Substitutions in a nanobody against a PadR family regulator

The surface that the starting nanobody covered on its target, a PadR family transcriptional regulator from a Gemmatimonadota bacterium, ran from an exposed loop tryptophan along one face of a helix to a neighbouring set of strands and loops. None of these binders was made or assayed, and every structure and binding effect is a computed prediction.

Target sequence: MLRSNWFQVLLALADAPAHGSEVARRVKSQTEGSTTLWPATLYRTLDEMSDSGLIRELVGSQHPEGASEKRRYYRITPEGSKALRESADRMASWAASANQRLERRRT

Starting nanobody: QVQLQESGGGLVQPGGSLRLSCAASGSISSNNIIGWYRQAPGKQREPVAISYVDGSTLYAEPVKGRFTISRDNAQNKVYLQMNSLKPEDTAVYYCWLRDERRYESSWGQGTQVTVSS

In silico complex, binder last:
């Protein structure tokens, strides 16, 4: 099972690559402020996820259009996409089960 | 790899002020994210203040309005001005630096801040 902050990082990178500060900004936005990945935790997390093959660092010509050459950019890998999808599917199944059980109590 | 050394810690009364300094062995530039963290006895290290490459800052809620991070790139120093100190600010304070281009982070050795009567 993905750690919560690993799930959020994969989600933040699902649509487009980003540098570390932008990943943290996306995570804060997508969690409506409940998760702030401070830099020491953020970069440790990015290093661990990269070592696990879920994300990878972009080099030279792989940078997104308009990217700053002063920053390291990351993208989700096929393995990361699979992990994200599996976790998201599990969460959706749990949400459906919870809603169904709670609705029975009302009827 | 940049080496970091903190100084300026000590014993201070509640309501008092301290200014922490962090000396870096290499050049500090706009490409570095710089920050202060702290660790109280028996607790995990937690963030205090961050200065980002774009000049923006971020402060932990318990210190907002009381602490100010700054840097002096010409002297390779980072500062944390701590005002209106409270006993719960007692901790070892660590300087932290990230070079996003070199993919490297560095920690200082820490300086003790004790806020007590």
């Amino acid at each position: 099972m993905l750690r919560s902050n690993w799930f959020q990082v994969l989600l933040a990178l699902a649509d487009a690559p980003a540098h570390g500060s932008e990943v943290a900004r996306r995570v804060k936005s997508q969690t409506e402020g409940s998760t702030t990945l401070w830099p020491a935790t953020l970069y440790r997390t990015l290093d661990e996820m990269s070592d696990s093959g879920l994300i990878r660092e972009l080099v030279g010509s792989q940078h997104p259009e308009g990217a700053s050459e002063k920053r390291r950019y990351y993208r989700i890998t096929p393995e990361g996409s699979k992990a994200l999808r599996e976790s998201a599917d599990r969460m959706a199944s749990w949400a459906a089960s919870a809603n169904q059980r709670l609705e029975r109590r009302r009827t | 790899q940049v080496q970091l050394q903190e100084s300026g810690g000590g014993l201070v009364q509640p309501g008092g002020s301290l200014r922490l300094s962090c000396a870096a062995s290499g050049s500090i530039s706009s490409n570095n994210i710089i920050g202060w963290y702290r660790q109280a006895p028996g607790k995990q290290r937690e963030p205090v203040a961050i200065s980002y490459v774009d000049g923006s800052t971020l402060y932990a809620e318990p210190v907002k309005g009381r602490f100010t991070i700054s840097r002096d790139n010409a002297q390779n120093k980072v500062y944390l001005q701590m005002n209106s100190l409270k006993p719960e600010d007692t901790a070892v304070y660590y300087c932290w630096l990230r070079d996003e281009r070199r993919y490297e982070s560095s920690w200082g050795q820490g300086t003790q801040v004790t806020v007590s009567s």

Residues are numbered sequentially along each chain, not by an antibody scheme. At the outset, the binder's framework and its CDR1, CDR2 and CDR3 loops surrounded target W38, P39, A40 and Y43, and CDR3 reached on to target E57, R71, R72 and Y74. Each mutant was built from, and compared with, the best design up to that point, called the current lead.

Mutant 1 combined I to P at position 33, in CDR1, with E to L at position 100, in CDR3. Binder I33 had rested against target P39 and Y43, while E100 had lain against Y43, hydrogen-bonded to it and formed a salt bridge with target R71. Under these substitutions, predicted binding to the target was worse. The proline only grazed Y43, and the leucine kept contact with that ring but could form neither polar bond. Either loss might have been responsible, and the pair was dropped.

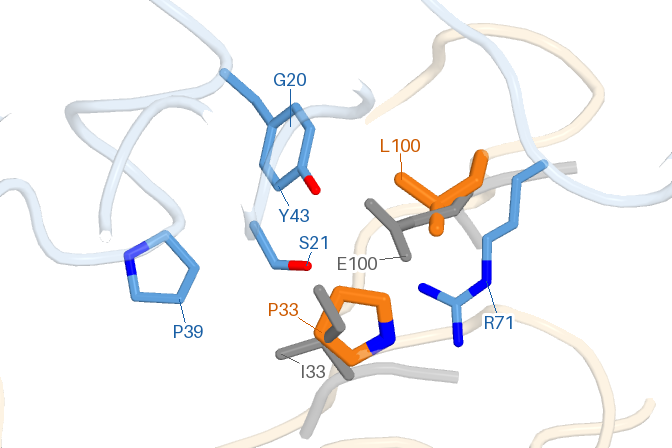
I33P and E100L near target P39, Y43 and R71, with old side chains in gray, new ones in orange and target residues in blue. Throughout, dashed lines are the polar contacts of just the one model drawn; some don't hold up in repeat predictions, and the text doesn't count them.

Mutant 2 changed R to E at position 102, a CDR3 residue that had only brushed target R72. Modelled in complex with the target, it was seemingly a weaker binder. E102 made a backbone hydrogen bond to R72, and binder E100 gained hydrogen bonds to target S21. However, binder R101 lost its backbone bond to R72, Y103 left target E57 and Y74, and R98 came near the like charge of R72. The charge reversal appeared to rearrange the loop at a net cost, so R102 stayed.

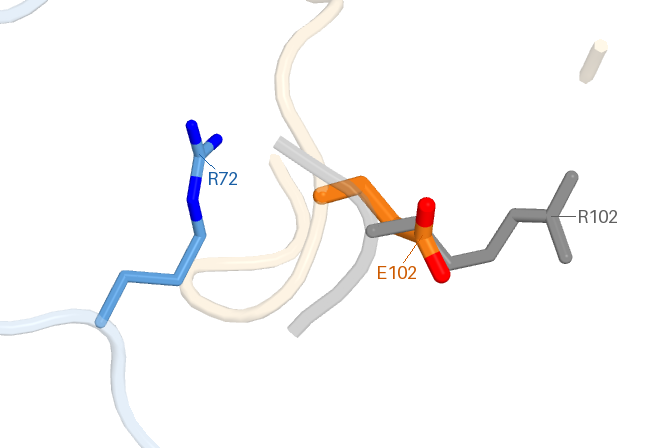
R102E beside target R72.

Mutant 3 changed I to L at position 33, where the isoleucine had touched target P39 and Y43. The expected effect on affinity was strongly detrimental. No reliable bound arrangement emerged, leaving no new contacts to inspect. Leucine is the same size as isoleucine but branches one carbon farther from the backbone, so this site probably depended on shape as well as hydrophobicity. I33 was retained.

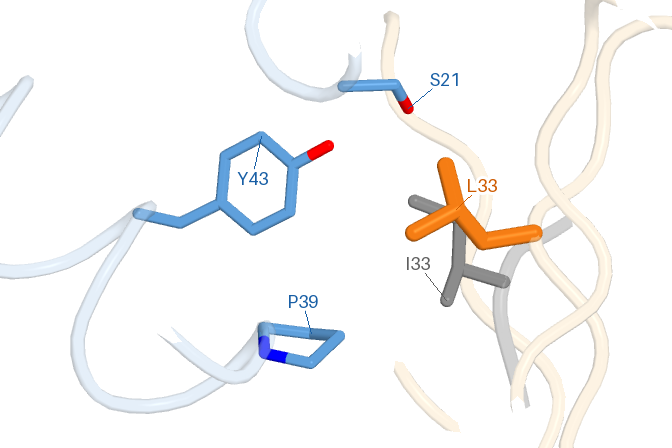
I33L with target S21, P39 and Y43.

Mutant 4 changed L to Q at position 58, in CDR2, where the leucine had leaned on target W38. Put simply, the substitution was predicted to make the binder stick more tightly. Glutamine still lay against W38, while elsewhere the salt bridge between binder E100 and target R71 disappeared. These contacts did not explain the gain, although a polar tip may have suited a partly exposed site. This mutant became the current lead.

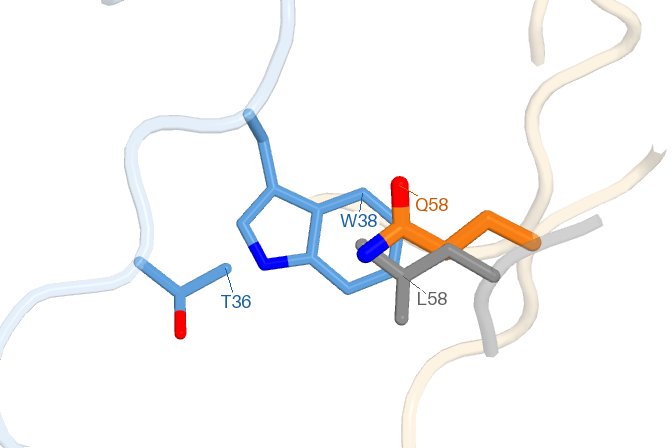
L58Q near target T36 and W38.

Mutant 5 changed S to E at position 105, a CDR3 residue at the fringe of target Y43. In this variant, the binder's computed hold on the target was much weaker. The glutamate found no lasting partner, and binder Y103 lost both its hydrogen bond and its close contact with target E57, although binder N31 now met target K70. A larger, charged side chain may have displaced CDR3 even from this marginal position. S105 was kept.

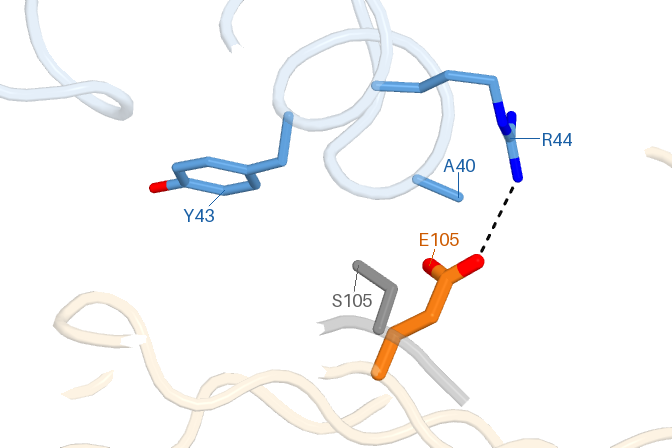
S105E with target A40, Y43 and R44.

Mutant 6 changed W to G at position 96, at the base of CDR3, where the tryptophan had covered target P39, A40 and Y43. Under this substitution, predicted binding was far worse, and the binder could not be placed on the target with confidence. Glycine has no side chain, so it presumably left a cavity in the middle of the interface and may also have loosened the loop. The current lead was unchanged.

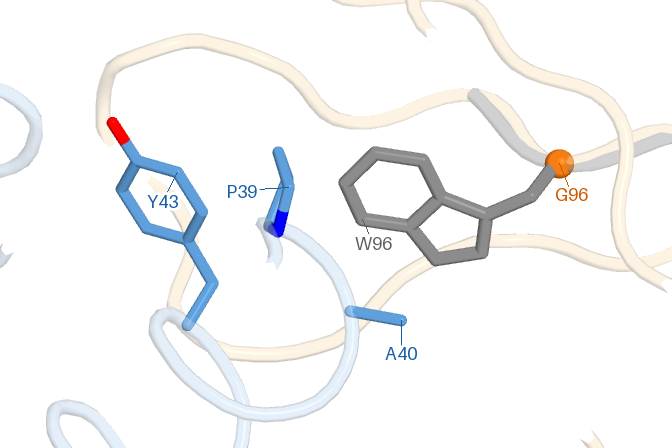
W96G, laid onto the current lead's pose, with target P39, A40 and Y43.

Mutant 7 changed Y to L at position 52, in CDR2, where the tyrosine had sat against target P39. Modelled with the target, this variant seemed a much weaker binder and had no dependable binding position. Aromatic rings pair well with proline rings, and a branched leucine probably could not replace that flat surface. Y52 remained.

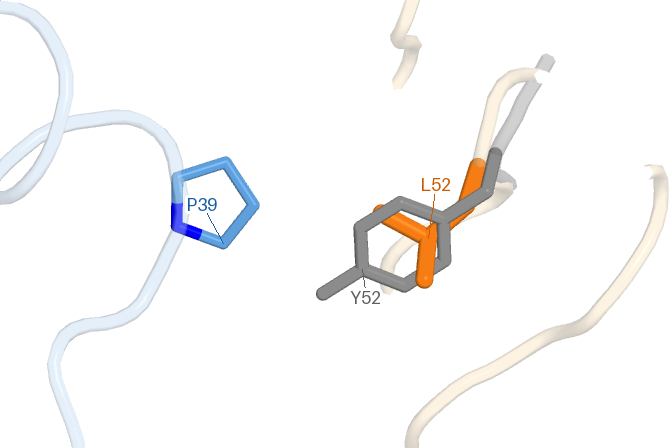
Y52L next to target P39.

Mutant 8 changed I to L at position 50, a CDR2 residue in contact with target W38 and P39. The computed effect on affinity was strongly detrimental. Leucine reached the same target residues, so the contacts alone did not account for the drop. As at position 33, moving the branch point may have spoiled a close fit, and isoleucine also tends to suit a strand better. I50 was preserved.

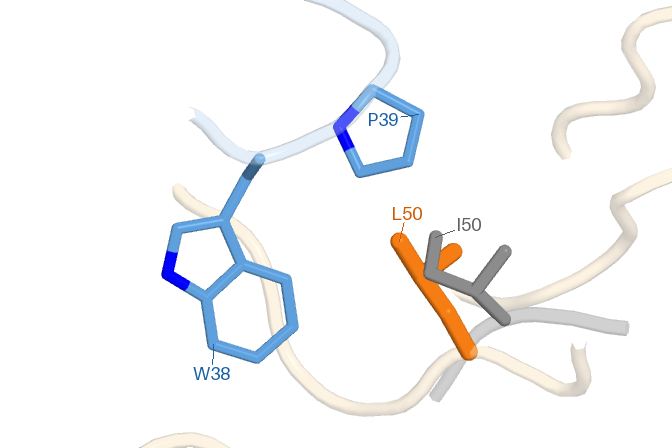
I50L with target W38 and P39.

Mutant 9 changed E to L at position 100, this time alone. In the current lead, the glutamate had touched and hydrogen-bonded to target Y43, with a backbone hydrogen bond to target R72. In short, the substitution was expected to make the binder stick more tightly. Leucine kept only the contact with Y43, suggesting that a nonpolar neighbour suited the ring better than a charge that was costly to strip of water. This mutant became the current lead. In hindsight, the proline was the likelier problem in mutant 1, though that design had also still carried the R71 salt bridge's original background, with L58.

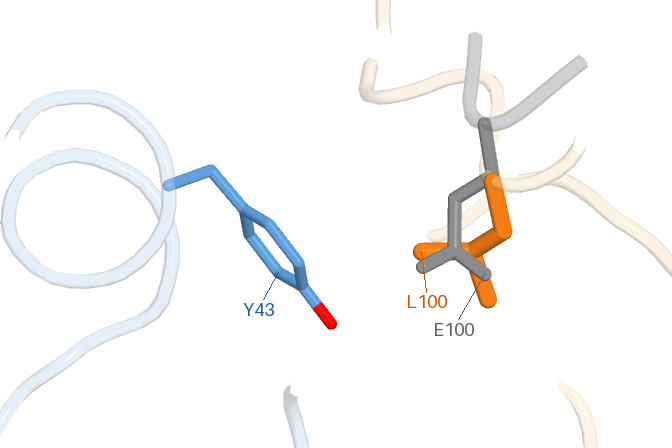
E100L beside target Y43.

Mutant 10 combined R to D at position 101 with Y to E at position 103, both in CDR3. Binder R101 had lain against the like-charged target K70 and made a backbone hydrogen bond to target R72, while Y103 had touched target E57 and R72. In this variant, the binder's predicted hold was essentially unchanged. D101 kept the backbone bond but left K70, and E103 touched only R72. Relief of one repulsion may have been offset by placing a negative charge near E57. Neither substitution was adopted here.

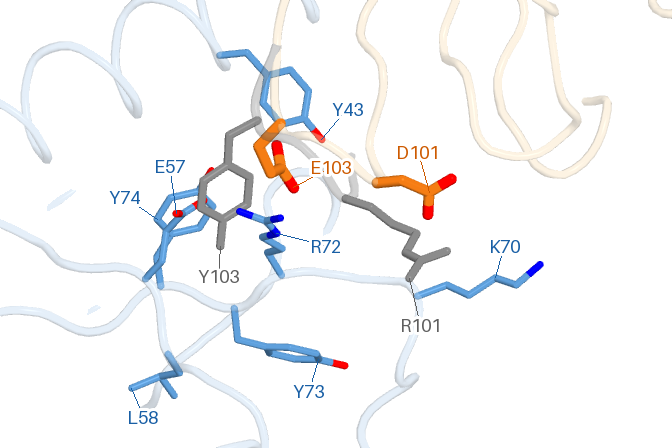
R101D and Y103E among target residues including E57, K70, R72 and Y74.

Mutant 11 changed Q to R at position 58, where the glutamine had rested on target W38. Under this substitution, modelled binding was far worse, and no convincing complex was obtained. Arginine often stacks well on tryptophan, and without a trustworthy structure the cause of the loss remained unclear. Q58 stayed in the current lead.

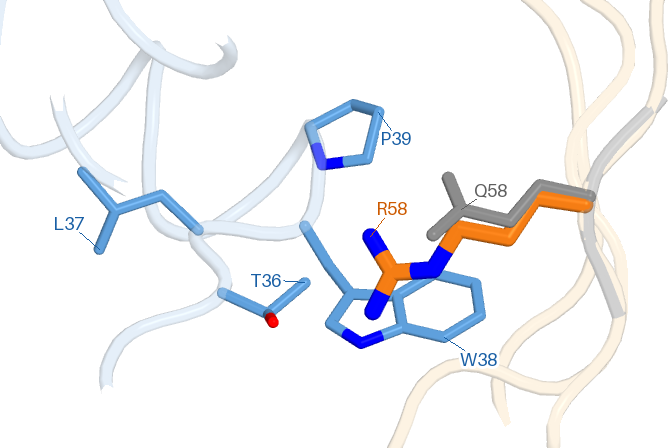
Q58R, overlaid on the current lead's pose, with target T36, L37, W38 and P39.

Mutant 12 changed Y to W at position 59, a CDR2 residue that had made only glancing contact with target W38. Modelled in complex, it was seemingly no different as a binder. The tryptophan was just as peripheral, so its extra ring surface probably went unused. It was not carried forward.

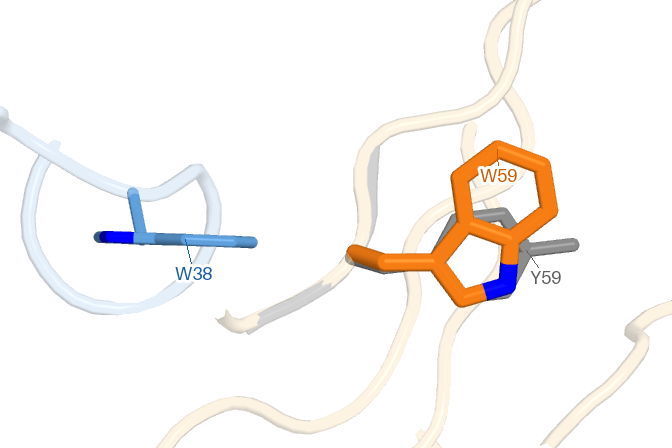
Y59W near target W38.

Mutant 13 changed W to V at position 96, which in the current lead had covered target P39 and A40. The expected effect on affinity was severely detrimental, and the binding position again became uncertain. Taken with the glycine mutant, this suggested that a small hydrophobic side chain was not enough and that the site needed the breadth of the indole ring. W96 was retained.

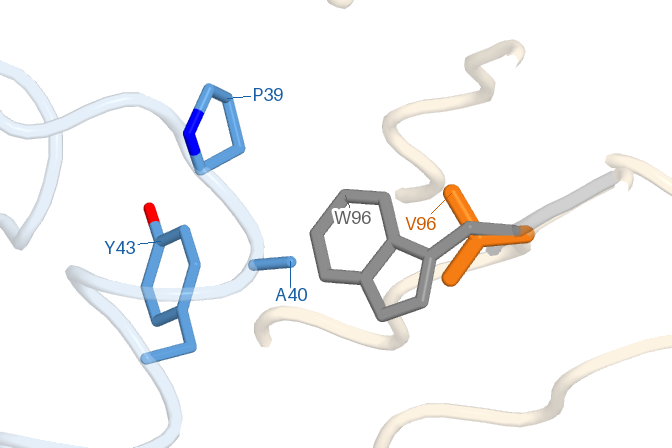
W96V, superimposed on the current lead's pose, with target P39, A40 and Y43.

Mutant 14 combined R to D at position 101 with Y to R at position 103. As before, binder R101 had been next to target K70 and backbone-bonded to target R72, and Y103 had touched target E57 and R72. Put simply, the pair was predicted to make the binder stick more tightly. R103 formed salt bridges with target D47, D51 and E57, lay against D47 and E57, and hydrogen-bonded to the D47 backbone. D101 kept the backbone bond to R72, and binder L100 gained one. Mutant 10 differed only in having glutamate at 103, which pointed to arginine complementing this acidic patch, though the contribution of D101 was never isolated. Both substitutions entered the current lead.

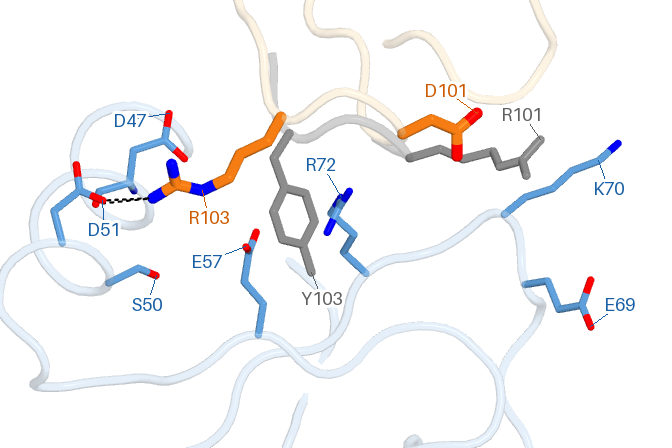
R101D and Y103R with target residues including D47, D51, E57, K70 and R72.

Mutant 15 changed Q to E at position 58, again altering a side chain that lay on target W38. In this variant, the binder's computed hold was about the same. Glutamate kept the W38 contact, probably because it is nearly identical in shape and its charge could remain in water. The current lead kept Q58.

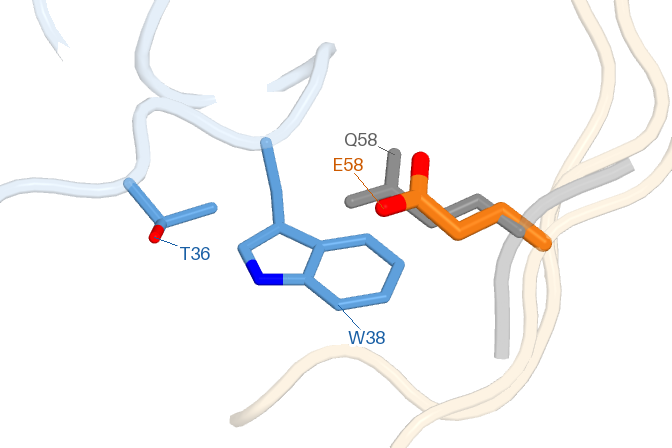
Q58E near target T36 and W38.

Mutant 16 changed Q to R at position 58, the neighbour of target W38, now in a binder carrying D101 and R103. Under this substitution, predicted binding was essentially unaffected. Arginine lay against W38 but approached the like charge of target K28. The contrast with mutant 11 suggested that the altered CDR3 anchored the binder well enough to tolerate a residue it previously could not. Q58 was kept.

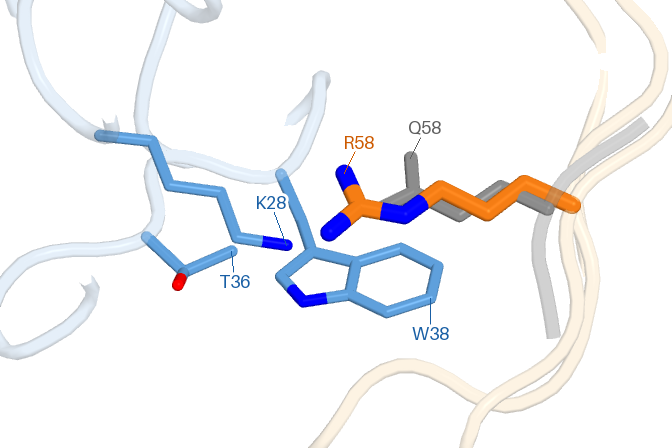
Q58R with target K28, T36 and W38.

The best design overall was mutant 14, predicted to bind far better than the starting nanobody and modelled with a confident interface. It carried L to Q at position 58, E to L at position 100, R to D at position 101 and Y to R at position 103.

Final nanobody: QVQLQESGGGLVQPGGSLRLSCAASGSISSNNIIGWYRQAPGKQREPVAISYVDGSTQYAEPVKGRFTISRDNAQNKVYLQMNSLKPEDTAVYYCWLRDLDRRESSWGQGTQVTVSS

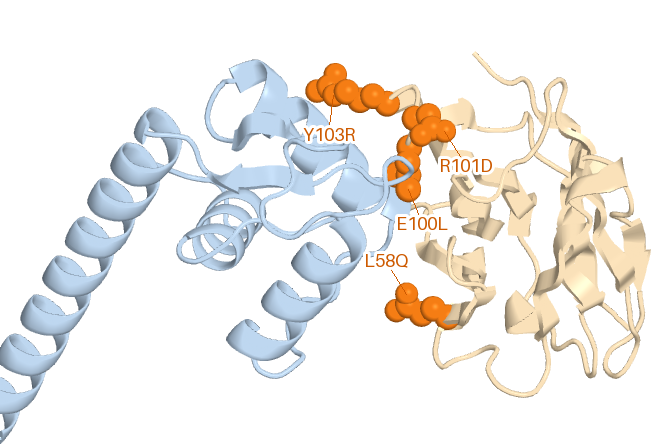
The whole final complex, with the target in pale blue, the binder in pale orange and the side chains that differ from the start as orange spheres.

The predictions favored a closely fitted hydrophobic core around target W38, P39, A40 and Y43, with isoleucine at binder positions 33 and 50, an aromatic ring at 52 and tryptophan at 96. Binder Y37, P47, A60, R98 and W107 also contacted the target but were never varied. Around that core, the models preferred glutamine or glutamate at 58 beside target W38, leucine at 100 against target Y43, and arginine at 103 facing target D47, D51 and E57, accompanied by aspartate at 101. They argued against shrinking or reshaping the core side chains, even from isoleucine to leucine, and against glutamate at 102 or 105. Arginine at 58 was at best neutral, and extra bulk at 59 brought no predicted gain.